# Fitting an antibody to a ThiN domain

The starting design is an antibody Fv, with one heavy and one light chain, modelled against a thiamine-phosphate synthase ThiN domain-containing protein from Nitrososphaerota incertae sedis. Every structure and every effect on binding described here comes from computation rather than experiment.

Target sequence: MMGLRHLRRPGLGRRGMSRSEAPWFGASRHVANAVLTAMKFDPRIRSAMNLRYDKRLIEAAEKLGWTVSFYDRREEPEEIKRLEGRTVPWGIEVAVRRVGGRVPDLVYHLGDWGKEPMTLVFGRDSMDVVDKVRRLVAEASR

Starting design: VH: EVQLQQSGPELVKPGASVKVSCKASGYTFTDDDIYWVKQNHGESLEWIAYIQPRADITFYNQKFQGKATVTLDKSSSTAFMHLNSLTSEDSAVYYCARKSGKHFFWGQGTLVTVSA VL: QAVVTQESALTTSPGETVTLTCRSSTGTGAALLFANWVQEKPDHLFSGLIGVYSSRLPGVPARFSGSLTGDKAVLTITGAQTEDEAIYFCALTYGNELVFGGGTKLTVL

The predicted pose of the binder on its target:
């Protein structure tokens, strides 16, 4: 994940690169929680990247034949909404179940009052995710 | 109080087009998803499409691809469904429905009758 | 491809408990998680009852409850009333698609 700034990841939380290899801190708590949740359904999925939401990315993912899913925070139970760090695990589980129990290539979040939608791309490892995001962006630019 | 007010009944000839409107009030229009549903003569229901305004994405039932086009006008808080190339099989009651979080709220329906 | 199956008709009496079921042809539990129940009364008057399989809409009487059992979403009316005579549709979600059942005509005599 070193050098990911030039890969156009504005707003992405910290990624859990090795501290000995880069100036970056580890992945954001949200991305880490998303991956841990996804691993419960498919242990081969070990990495994710948070992107700024753009409908062109969703459309591109569909053209690429990716599995696309979403979650809506307004469906979140109130007891989970009150607990720090629980929304992303809940949302990823919902998104996985929506598409039949498989970990999607892309999950977007519909947002809530005052929050923009956001996008997670899942992959086997950080290099797989970077390659998937490059393909996604290339398709969205056509 | 949340309300969905649909446009009135339409009597149209085969081959024509019709545009059904669904005006929303009582909530922030762009916060909730809008669904369109067809109720056939035999009273069965078919989902046509829905719009997620927060994501600016629309999903269509493949059966209605090319037949129906759904849109929003945010300035008037109105959703629209356009049906083209009408045949007698398109005669039905059409509903808009608002999905607010976990719950659906239905419009009153619009009767479309296609008759020669 | 996905088919949603409901009883075509049920008859009950005032005060009785009646259950309506909604089953997915694919058998996936994910479709049932977002089960939606809607009531149709005469003149095509649709009113939402239940969303996300168990969440009652505001204003819906407490006698209406929703649950999941095995491969079914279930609508239970505890203490049916004559005004509950209606057609009840369920809808299940498959990815981005919403699929309705054929509806259950409930008669209360």
């Amino acid at each position: 994940m070193m050098g990911l700034r030039h890969l156009r990841r504005p707003g992405l939380g910290r990624r859990g690169m090795s501290r000995s290899e880069a100036p970056w801190f580890g992945a954001s708590r949200h991305v880490a929680n998303a991956v841990l949740t996804a691993m419960k359904f498919d242990p081969r999925i070990r990495s994710a990247m948070n992107l700024r939401y753009d409908k062109r990315l969703i459309e591109a993912a569909e053209k690429l034949g990716w599995t696309v899913s979403f979650y809506d925070r307004r469906e979140e139970p109130e007891e989970i909404k009150r607990l720090e760090g629980r929304t992303v695990p809940w949302g990823i589980e919902v998104a996985v179940r929506r598409v039949g129990g498989r970990v999607p290539d892309l999950v977007y979040h519909l947002g809530d009052w005052g929050k923009e939608p956001m996008t997670l791309v899942f992959g086997r490892d950080s290099m797989d995710v970077v390659d998937k995001v490059r393909r996604l962006v290339a398709e969205a630019s056509r | 109080e949340v309300q969905l007010q649909q446009s009135g009944p339409e009597l149209v000839k085969p081959g024509a087009s019709v545009k059904v409107s669904c005006k929303a009030s009582g909530y922030t229009f762009t916060d909730d998803d809008i669904y369109w549903v067809k109720q056939n003569h035999g009273e069965s229901l078919e989902w046509i499409a829905y719009i997620q305004p927060r994501a600016d994405i629309t999903f269509y039932n493949q059966k209605f691809q090319g037949k129906a086009t759904v849109t929003l006008d945010k300035s008037s808080s109105t959703a629209f469904m356009h049906l083209n190339s009408l045949t007698s099989e398109d005669s039905a009651v059409y509903y808009c429905a608002r999905k607010s979080g976990k719950h659906f709220f239905w419009g009153q329906g619009t009767l479309v009758t296609v008759s020669a | 491809q996905a088919v949603v199956t409901q009883e075509s008709a049920l008859t009950t009496s005032p005060g009785e408990t009646v259950t309506l079921t909604c089953r997915s042809s694919t058998g996936t539990g994910a479709a049932l998680l977002f089960a939606n129940w809607v009531q149709e009364k005469p003149d095509h008057l649709f009113s939402g009852l239940i969303g996300v399989y168990s969440s009652r809409l505001p204003g819906v009487p407490a006698r209406f409850s929703g649950s999941l059992t095995g491969d079914k979403a279930v609508l239970t009316i505890t203490g049916a009333q004559t005004e509950d005579e209606a057609i009840y549709f369920c809808a299940l979600t498959y990815g981005n698609e919403l699929v309705f059942g054929g509806g259950t005509k409930l008669t209360v005599l």

Positions are numbered sequentially along each chain. The heavy chain's CDR-H2 loop lies across target Y53, K55, I58, Y108 and L110, while CDR-H1 and CDR-H3 make salt bridges with target R74 and E75. The light chain meets the helix bearing target V94, R97 and R98. Each trial mutates the parent sequence, meaning the best design so far.

## Trial 1: heavy A to V at position 55

What does a branched side chain do here in CDR-H2? The variant ranks higher and becomes the parent sequence. Alanine offers only a backbone hydrogen bond to target Y53. Valine keeps it and also nestles among target Y53, Y108, L110 and P117, probably filling a hydrophobic hollow.

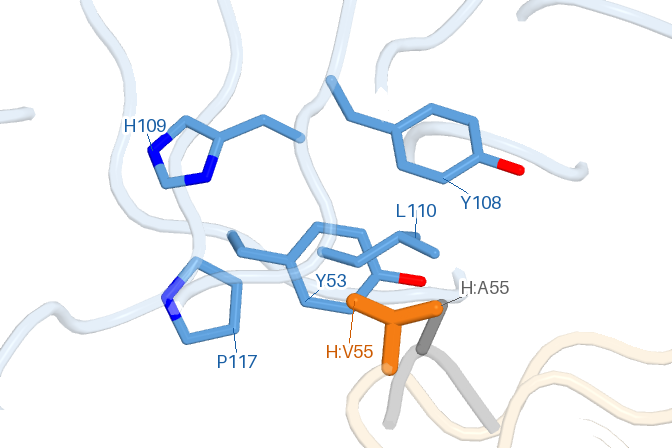
Heavy A to V at position 55 near target Y53, Y108, L110 and P117, with the old side chain gray, the new one orange and target residues blue. Throughout, dashed lines are the polar contacts of just the one model drawn; the text follows the consensus of the predictions, so the two can differ.

## Trial 2: heavy Q to V at position 52

How does valine compare with glutamine in the same loop? It ranks far lower. Both touch target L110, but valine cannot hydrogen bond to target Y108. Heavy R54 also loses its salt bridge with target D72, so the glutamine may help position the loop.

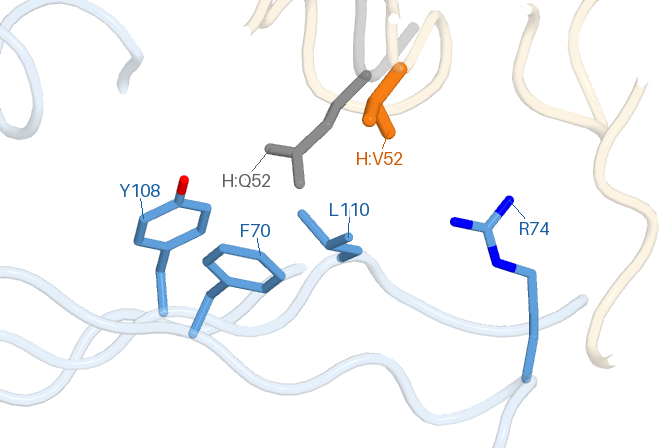
Heavy Q to V at position 52, with target F70, R74, Y108 and L110.

## Trial 3: heavy D to G at position 56, light T to A at position 93

What follows from trimming side chains in CDR-H2 and CDR-L3? The design ranks far lower, with no reliable placement on the target. In the parent sequence, heavy D56 forms a salt bridge with target K55, whereas light T93 only grazes target R98. The missing charge is a plausible cause, though the mutations are not separated.

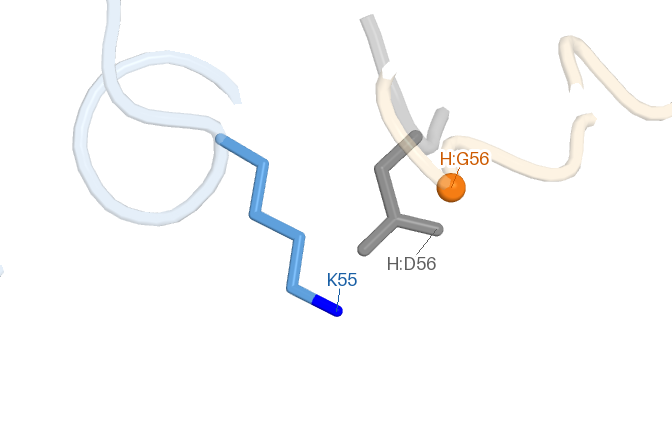
Heavy D to G at position 56 beside target K55, with the variant overlaid on the earlier pose.

## Trial 4: heavy V to W at position 55

How does tryptophan fare at this CDR-H2 site? It ranks far lower, and the model finds no convincing way to dock it. The space valine occupies among target Y53, Y108, L110 and P117 is probably too small for a double ring.

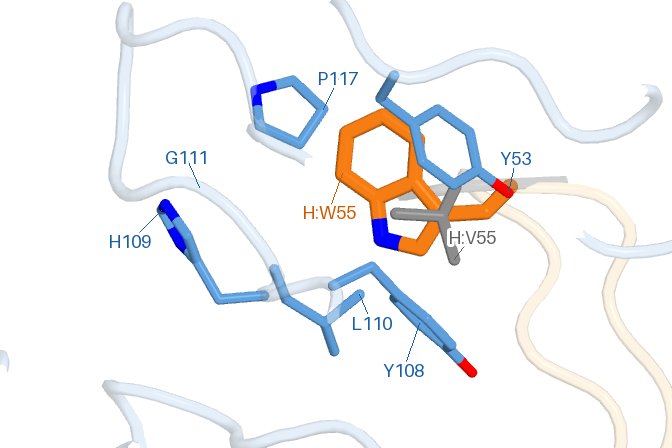
Heavy V to W at position 55, with target Y53, Y108, L110 and P117.

## Trial 5: heavy Y to W at position 50, light A to S at position 30

What comes of a larger ring in CDR-H2 and a hydroxyl in CDR-L1? Together they rank higher, and both are carried forward. Heavy W50 rests against target F70, which tyrosine hardly reaches. Light S30 touches target R97, as alanine does. Added aromatic contact may explain the gain, but neither mutation is tested alone.

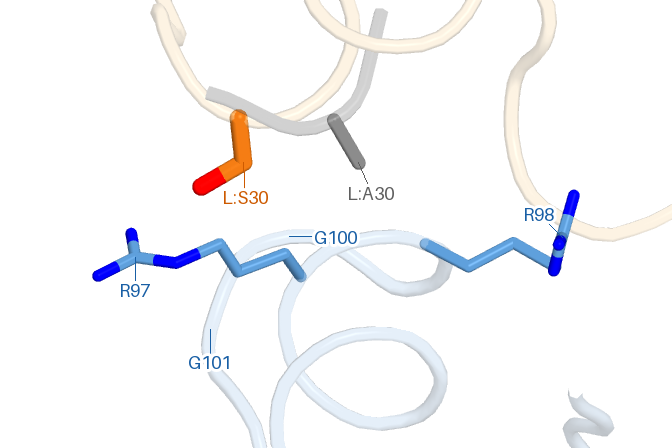
Light A to S at position 30, with target R97 and R98.

## Trial 6: heavy G to E at position 101, light F to Q at position 34

How do polar replacements in CDR-H3 and CDR-L1 behave? This pair ranks far lower and yields no dependable binding arrangement. Heavy G101 sits just beside target R74 and E75, where glutamate could crowd the first or repel the second. Light F34 leans on target V94 and R98, a contact glutamine may support poorly. Either could be responsible.

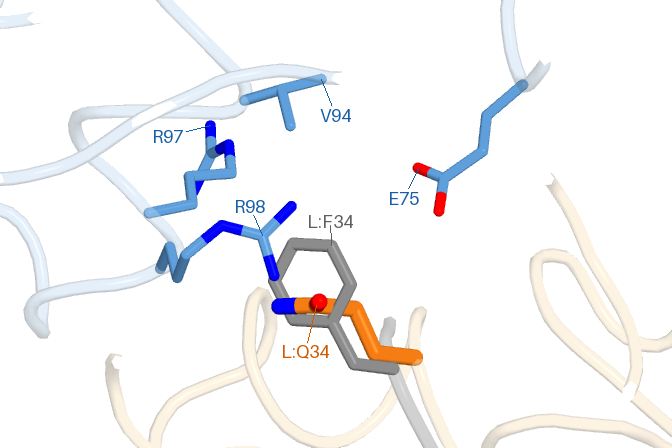
Light F to Q at position 34 near target E75, V94, R97 and R98, with the variant overlaid on the earlier pose.

## Trial 7: light A to D at position 31

What does an acid in CDR-L1 do near target R97? The variant ranks lower. Alanine brushes that arginine, while aspartate makes no lasting target contact. No salt bridge appears, and the contacts say little more about the decline.

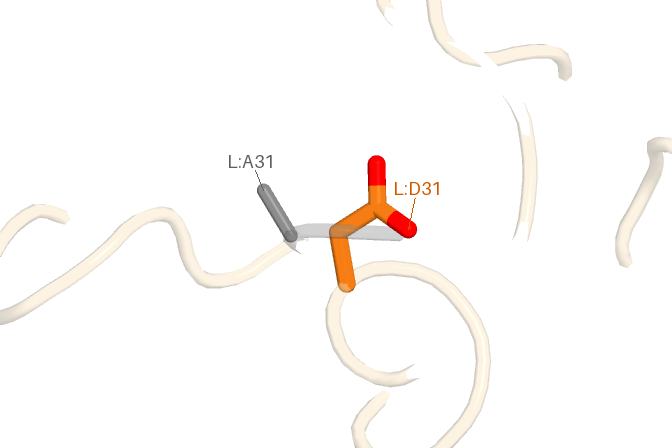
Light A to D at position 31, with no target residue near enough to draw.

## Trial 8: light F to Y at position 34

Does one hydroxyl on this CDR-L1 ring matter? It does: tyrosine ranks lower. It keeps target V94, exchanges contact with R98 for E75, and hydrogen bonds to that glutamate. The bond may not repay the cost of stripping water from the two polar groups.

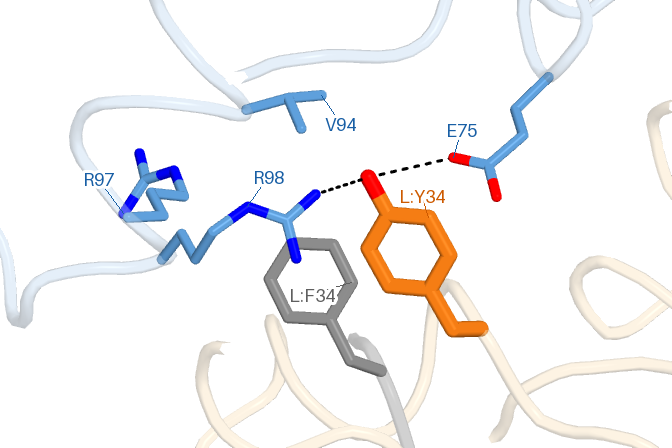
Light F to Y at position 34, with target E75, V94, R97 and R98.

## Trial 9: heavy I to L at position 57, light G to L at position 95

What do leucines in CDR-H2 and CDR-L3 change? The ranking is about level, so the parent sequence stays. Heavy L57 retains target I58 and Y108 and adds K55. Light L95 reaches target V99 but lacks glycine's backbone hydrogen bond with R98. Gains and losses may cancel.

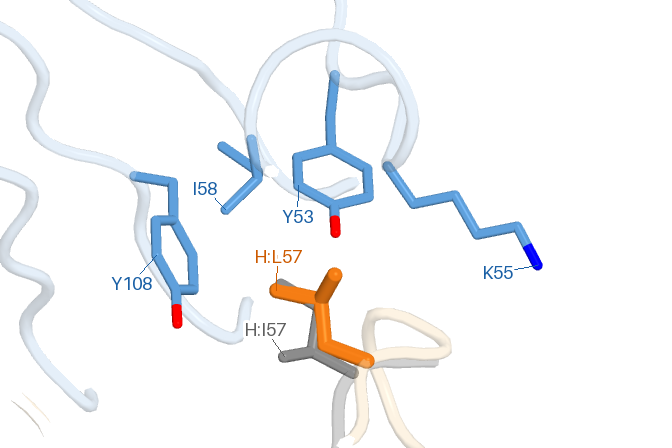
Heavy I to L at position 57, with target K55, I58 and Y108.

## Trial 10: light F to L at position 34

How does leucine compare with the CDR-L1 ring? It ranks about the same and is not kept. Contact shifts from target V94 and R98 to E75, and heavy K102 gains a salt bridge with target E78. Given the tyrosine result, nonpolar character may matter more here than aromaticity.

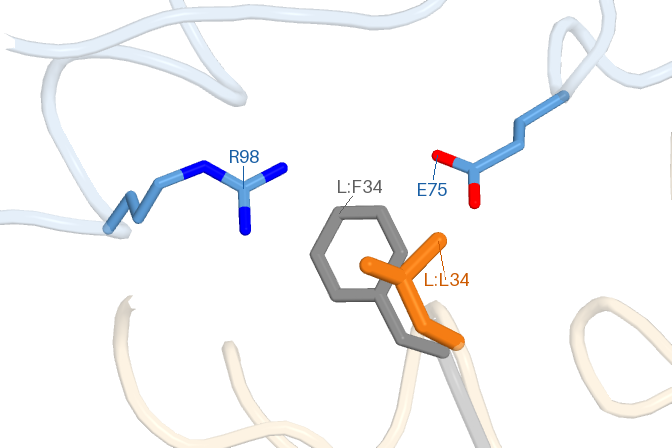
Light F to L at position 34 near target E75 and R98, with the old binder overlaid on the new pose.

## Trial 11: heavy Q to L at position 52, light T to D at position 93

What happens with leucine in CDR-H2 and aspartate in CDR-L3? The combination ranks far lower. Light D93 turns a faint contact with target R98 into a salt bridge. Heavy L52 still touches target L110 but loses the hydrogen bond to Y108. That echoes trial 2 and points to position 52, without proving the aspartate harmless.

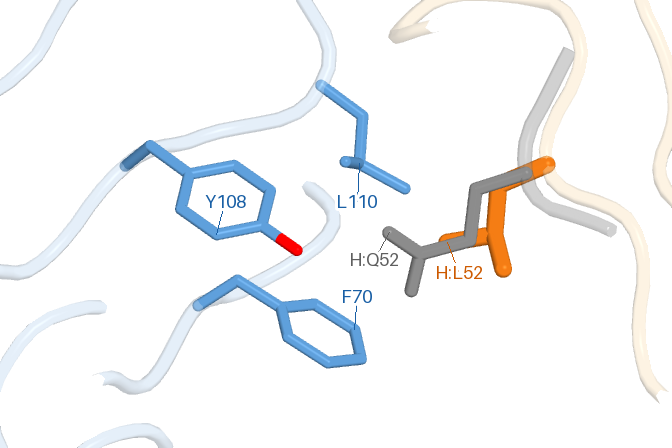
Heavy Q to L at position 52, with target F70, Y108 and L110.

## Trial 12: heavy V to A at position 55, light S to G at position 30

What is the effect of smaller residues in CDR-H2 and CDR-L1? The result ranks far lower. Heavy A55 keeps the backbone bond to target Y53 but gives up valine's hydrophobic contacts, and light G30 scarcely reaches target R97. Trial 1 suggests that the emptied hollow explains at least part of the drop.

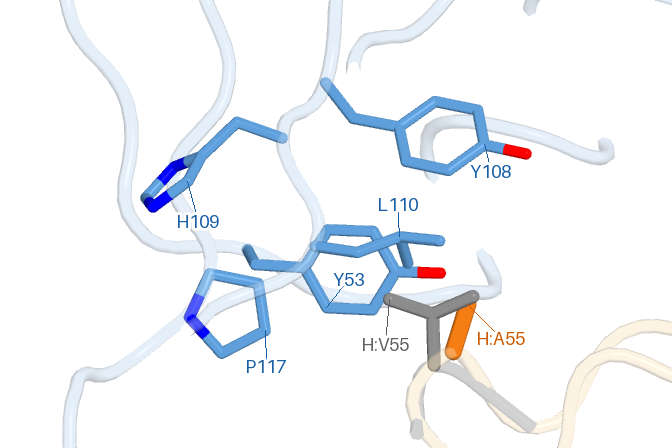
Heavy V to A at position 55, with target Y53, Y108, L110 and P117.

## Trial 13: heavy V to F at position 55, light N to R at position 96

How do phenylalanine in CDR-H2 and arginine in CDR-L3 fare together? They rank far lower. Light R96 converts a marginal contact with target E62 into a salt bridge and touches F70. Heavy F55 leaves target Y53, Y108 and L110 to lie against G111, E116 and P117, and heavy Q52 loses its bond to target Y108. As with tryptophan, the ring seems too bulky, though the arginine may contribute.

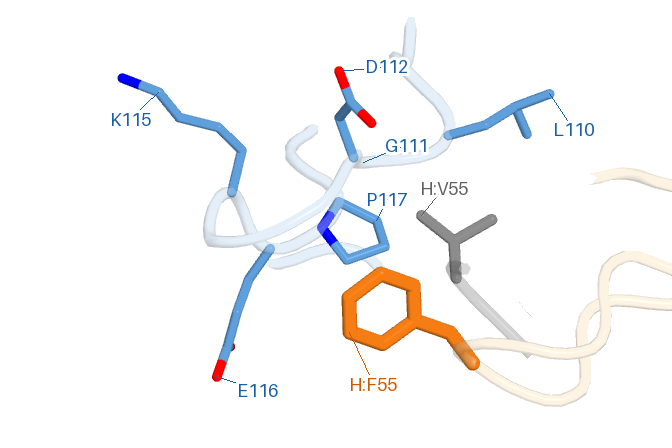
Heavy V to F at position 55 near target G111, E116 and P117, with the old binder overlaid on the new pose.

## Trial 14: heavy I to Y at position 57, light G to K at position 95

What do larger residues do at these CDR-H2 and CDR-L3 sites? The pair ranks far lower. Heavy Y57 keeps target I58 but trades Y108 for E59. Light K95 preserves the backbone bond with target R98 and adds contact with V99. Lost contact with target Y108, or a positive charge near the target's arginines, could be the cause.

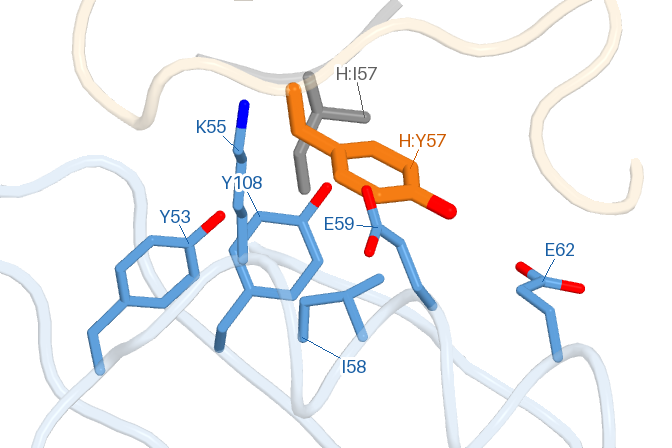
Heavy I to Y at position 57, with target I58, E59 and Y108.

## Trial 15: heavy D to Y at position 31, light N to W at position 96

What do aromatic residues in CDR-H1 and CDR-L3 bring? This design ranks higher and becomes the parent sequence. Heavy D31 only skims target R74. Tyrosine lies against target R74, D112 and W113 and hydrogen bonds with all three, using its own backbone for R74 and the target's backbone for W113. Light W96 swaps a slight contact with target E62 for one with R98, and light L32 and L33 gain contacts on that helix. The tyrosine looks the likelier contributor, but is not isolated.

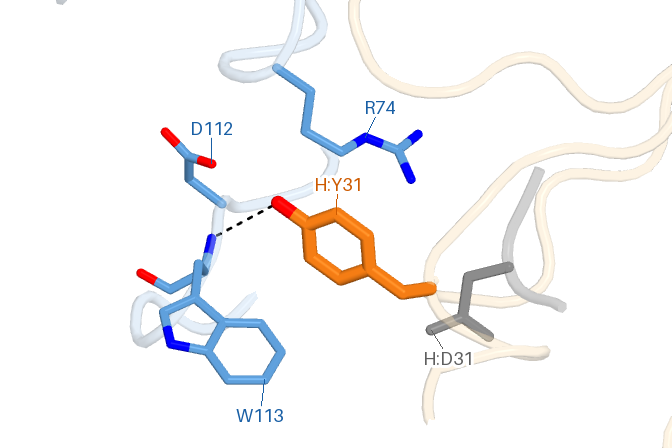
Heavy D to Y at position 31, with target R74, D112 and W113.

## Trial 16: heavy G to F at position 101

How does a ring in CDR-H3 compare with glycine? It ranks lower. Phenylalanine presses against target R74, which glycine only borders. However, heavy D56 loses a backbone bond to target K55 and heavy F59 loses target F70, suggesting that the bulk shifts the antibody.

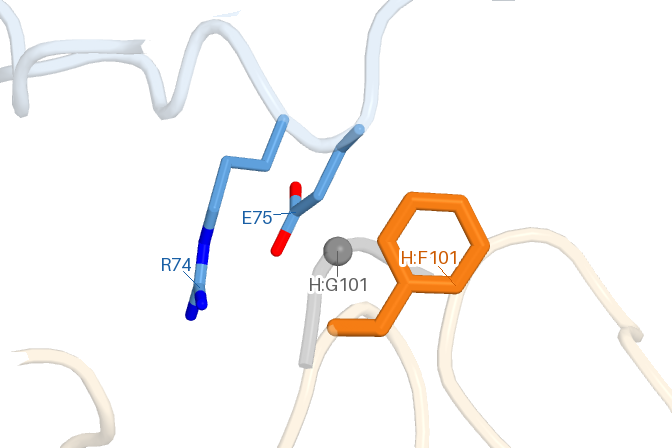
Heavy G to F at position 101, with target R74 and E75.

## What this target wants from a binder

The best design comes from trial 15. It ranks far higher than the start, and its interface is confidently predicted. It carries heavy Y31, W50 and V55 with light S30 and W96.

Final design: VH: EVQLQQSGPELVKPGASVKVSCKASGYTFTYDDIYWVKQNHGESLEWIAWIQPRVDITFYNQKFQGKATVTLDKSSSTAFMHLNSLTSEDSAVYYCARKSGKHFFWGQGTLVTVSA VL: QAVVTQESALTTSPGETVTLTCRSSTGTGSALLFANWVQEKPDHLFSGLIGVYSSRLPGVPARFSGSLTGDKAVLTITGAQTEDEAIYFCALTYGWELVFGGGTKLTVL

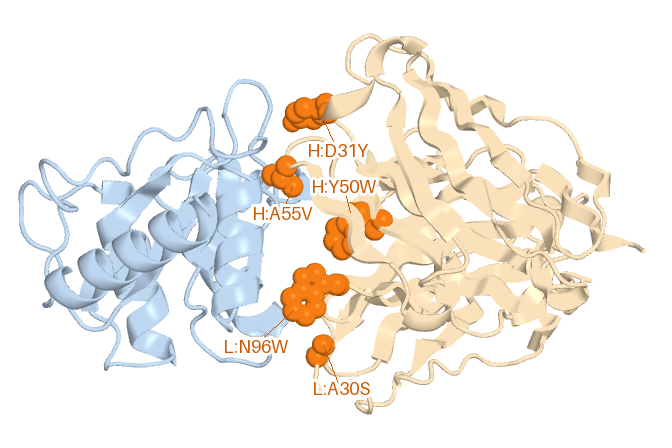
The final complex, with the target pale blue, the binder pale orange and side chains that differ from the start as orange spheres.

The predictions favor a closely fitted heavy CDR-H2: valine at 55 for the hydrophobic hollow, glutamine at 52 to hydrogen bond with target Y108, and isoleucine or perhaps leucine at 57 against target I58 and Y108. With less certainty, since these change only in pairs, they favor heavy D56 opposite target K55, heavy W50 against target F70, and heavy Y31 spanning target R74, D112 and W113.

Heavy D33 and K99 supply modelled salt bridges to target R74 and E75. Nearby, the predictions prefer glycine at heavy 101 and nonpolar phenylalanine or leucine at light 34.

They disfavor rings or alanine at heavy 55, nonpolar replacements at heavy 52, bulk at heavy 101, aspartate at light 31 and polar groups at light 34. A new salt bridge or hydrogen bond does not by itself ensure better predicted binding, especially when an existing anchor is lost.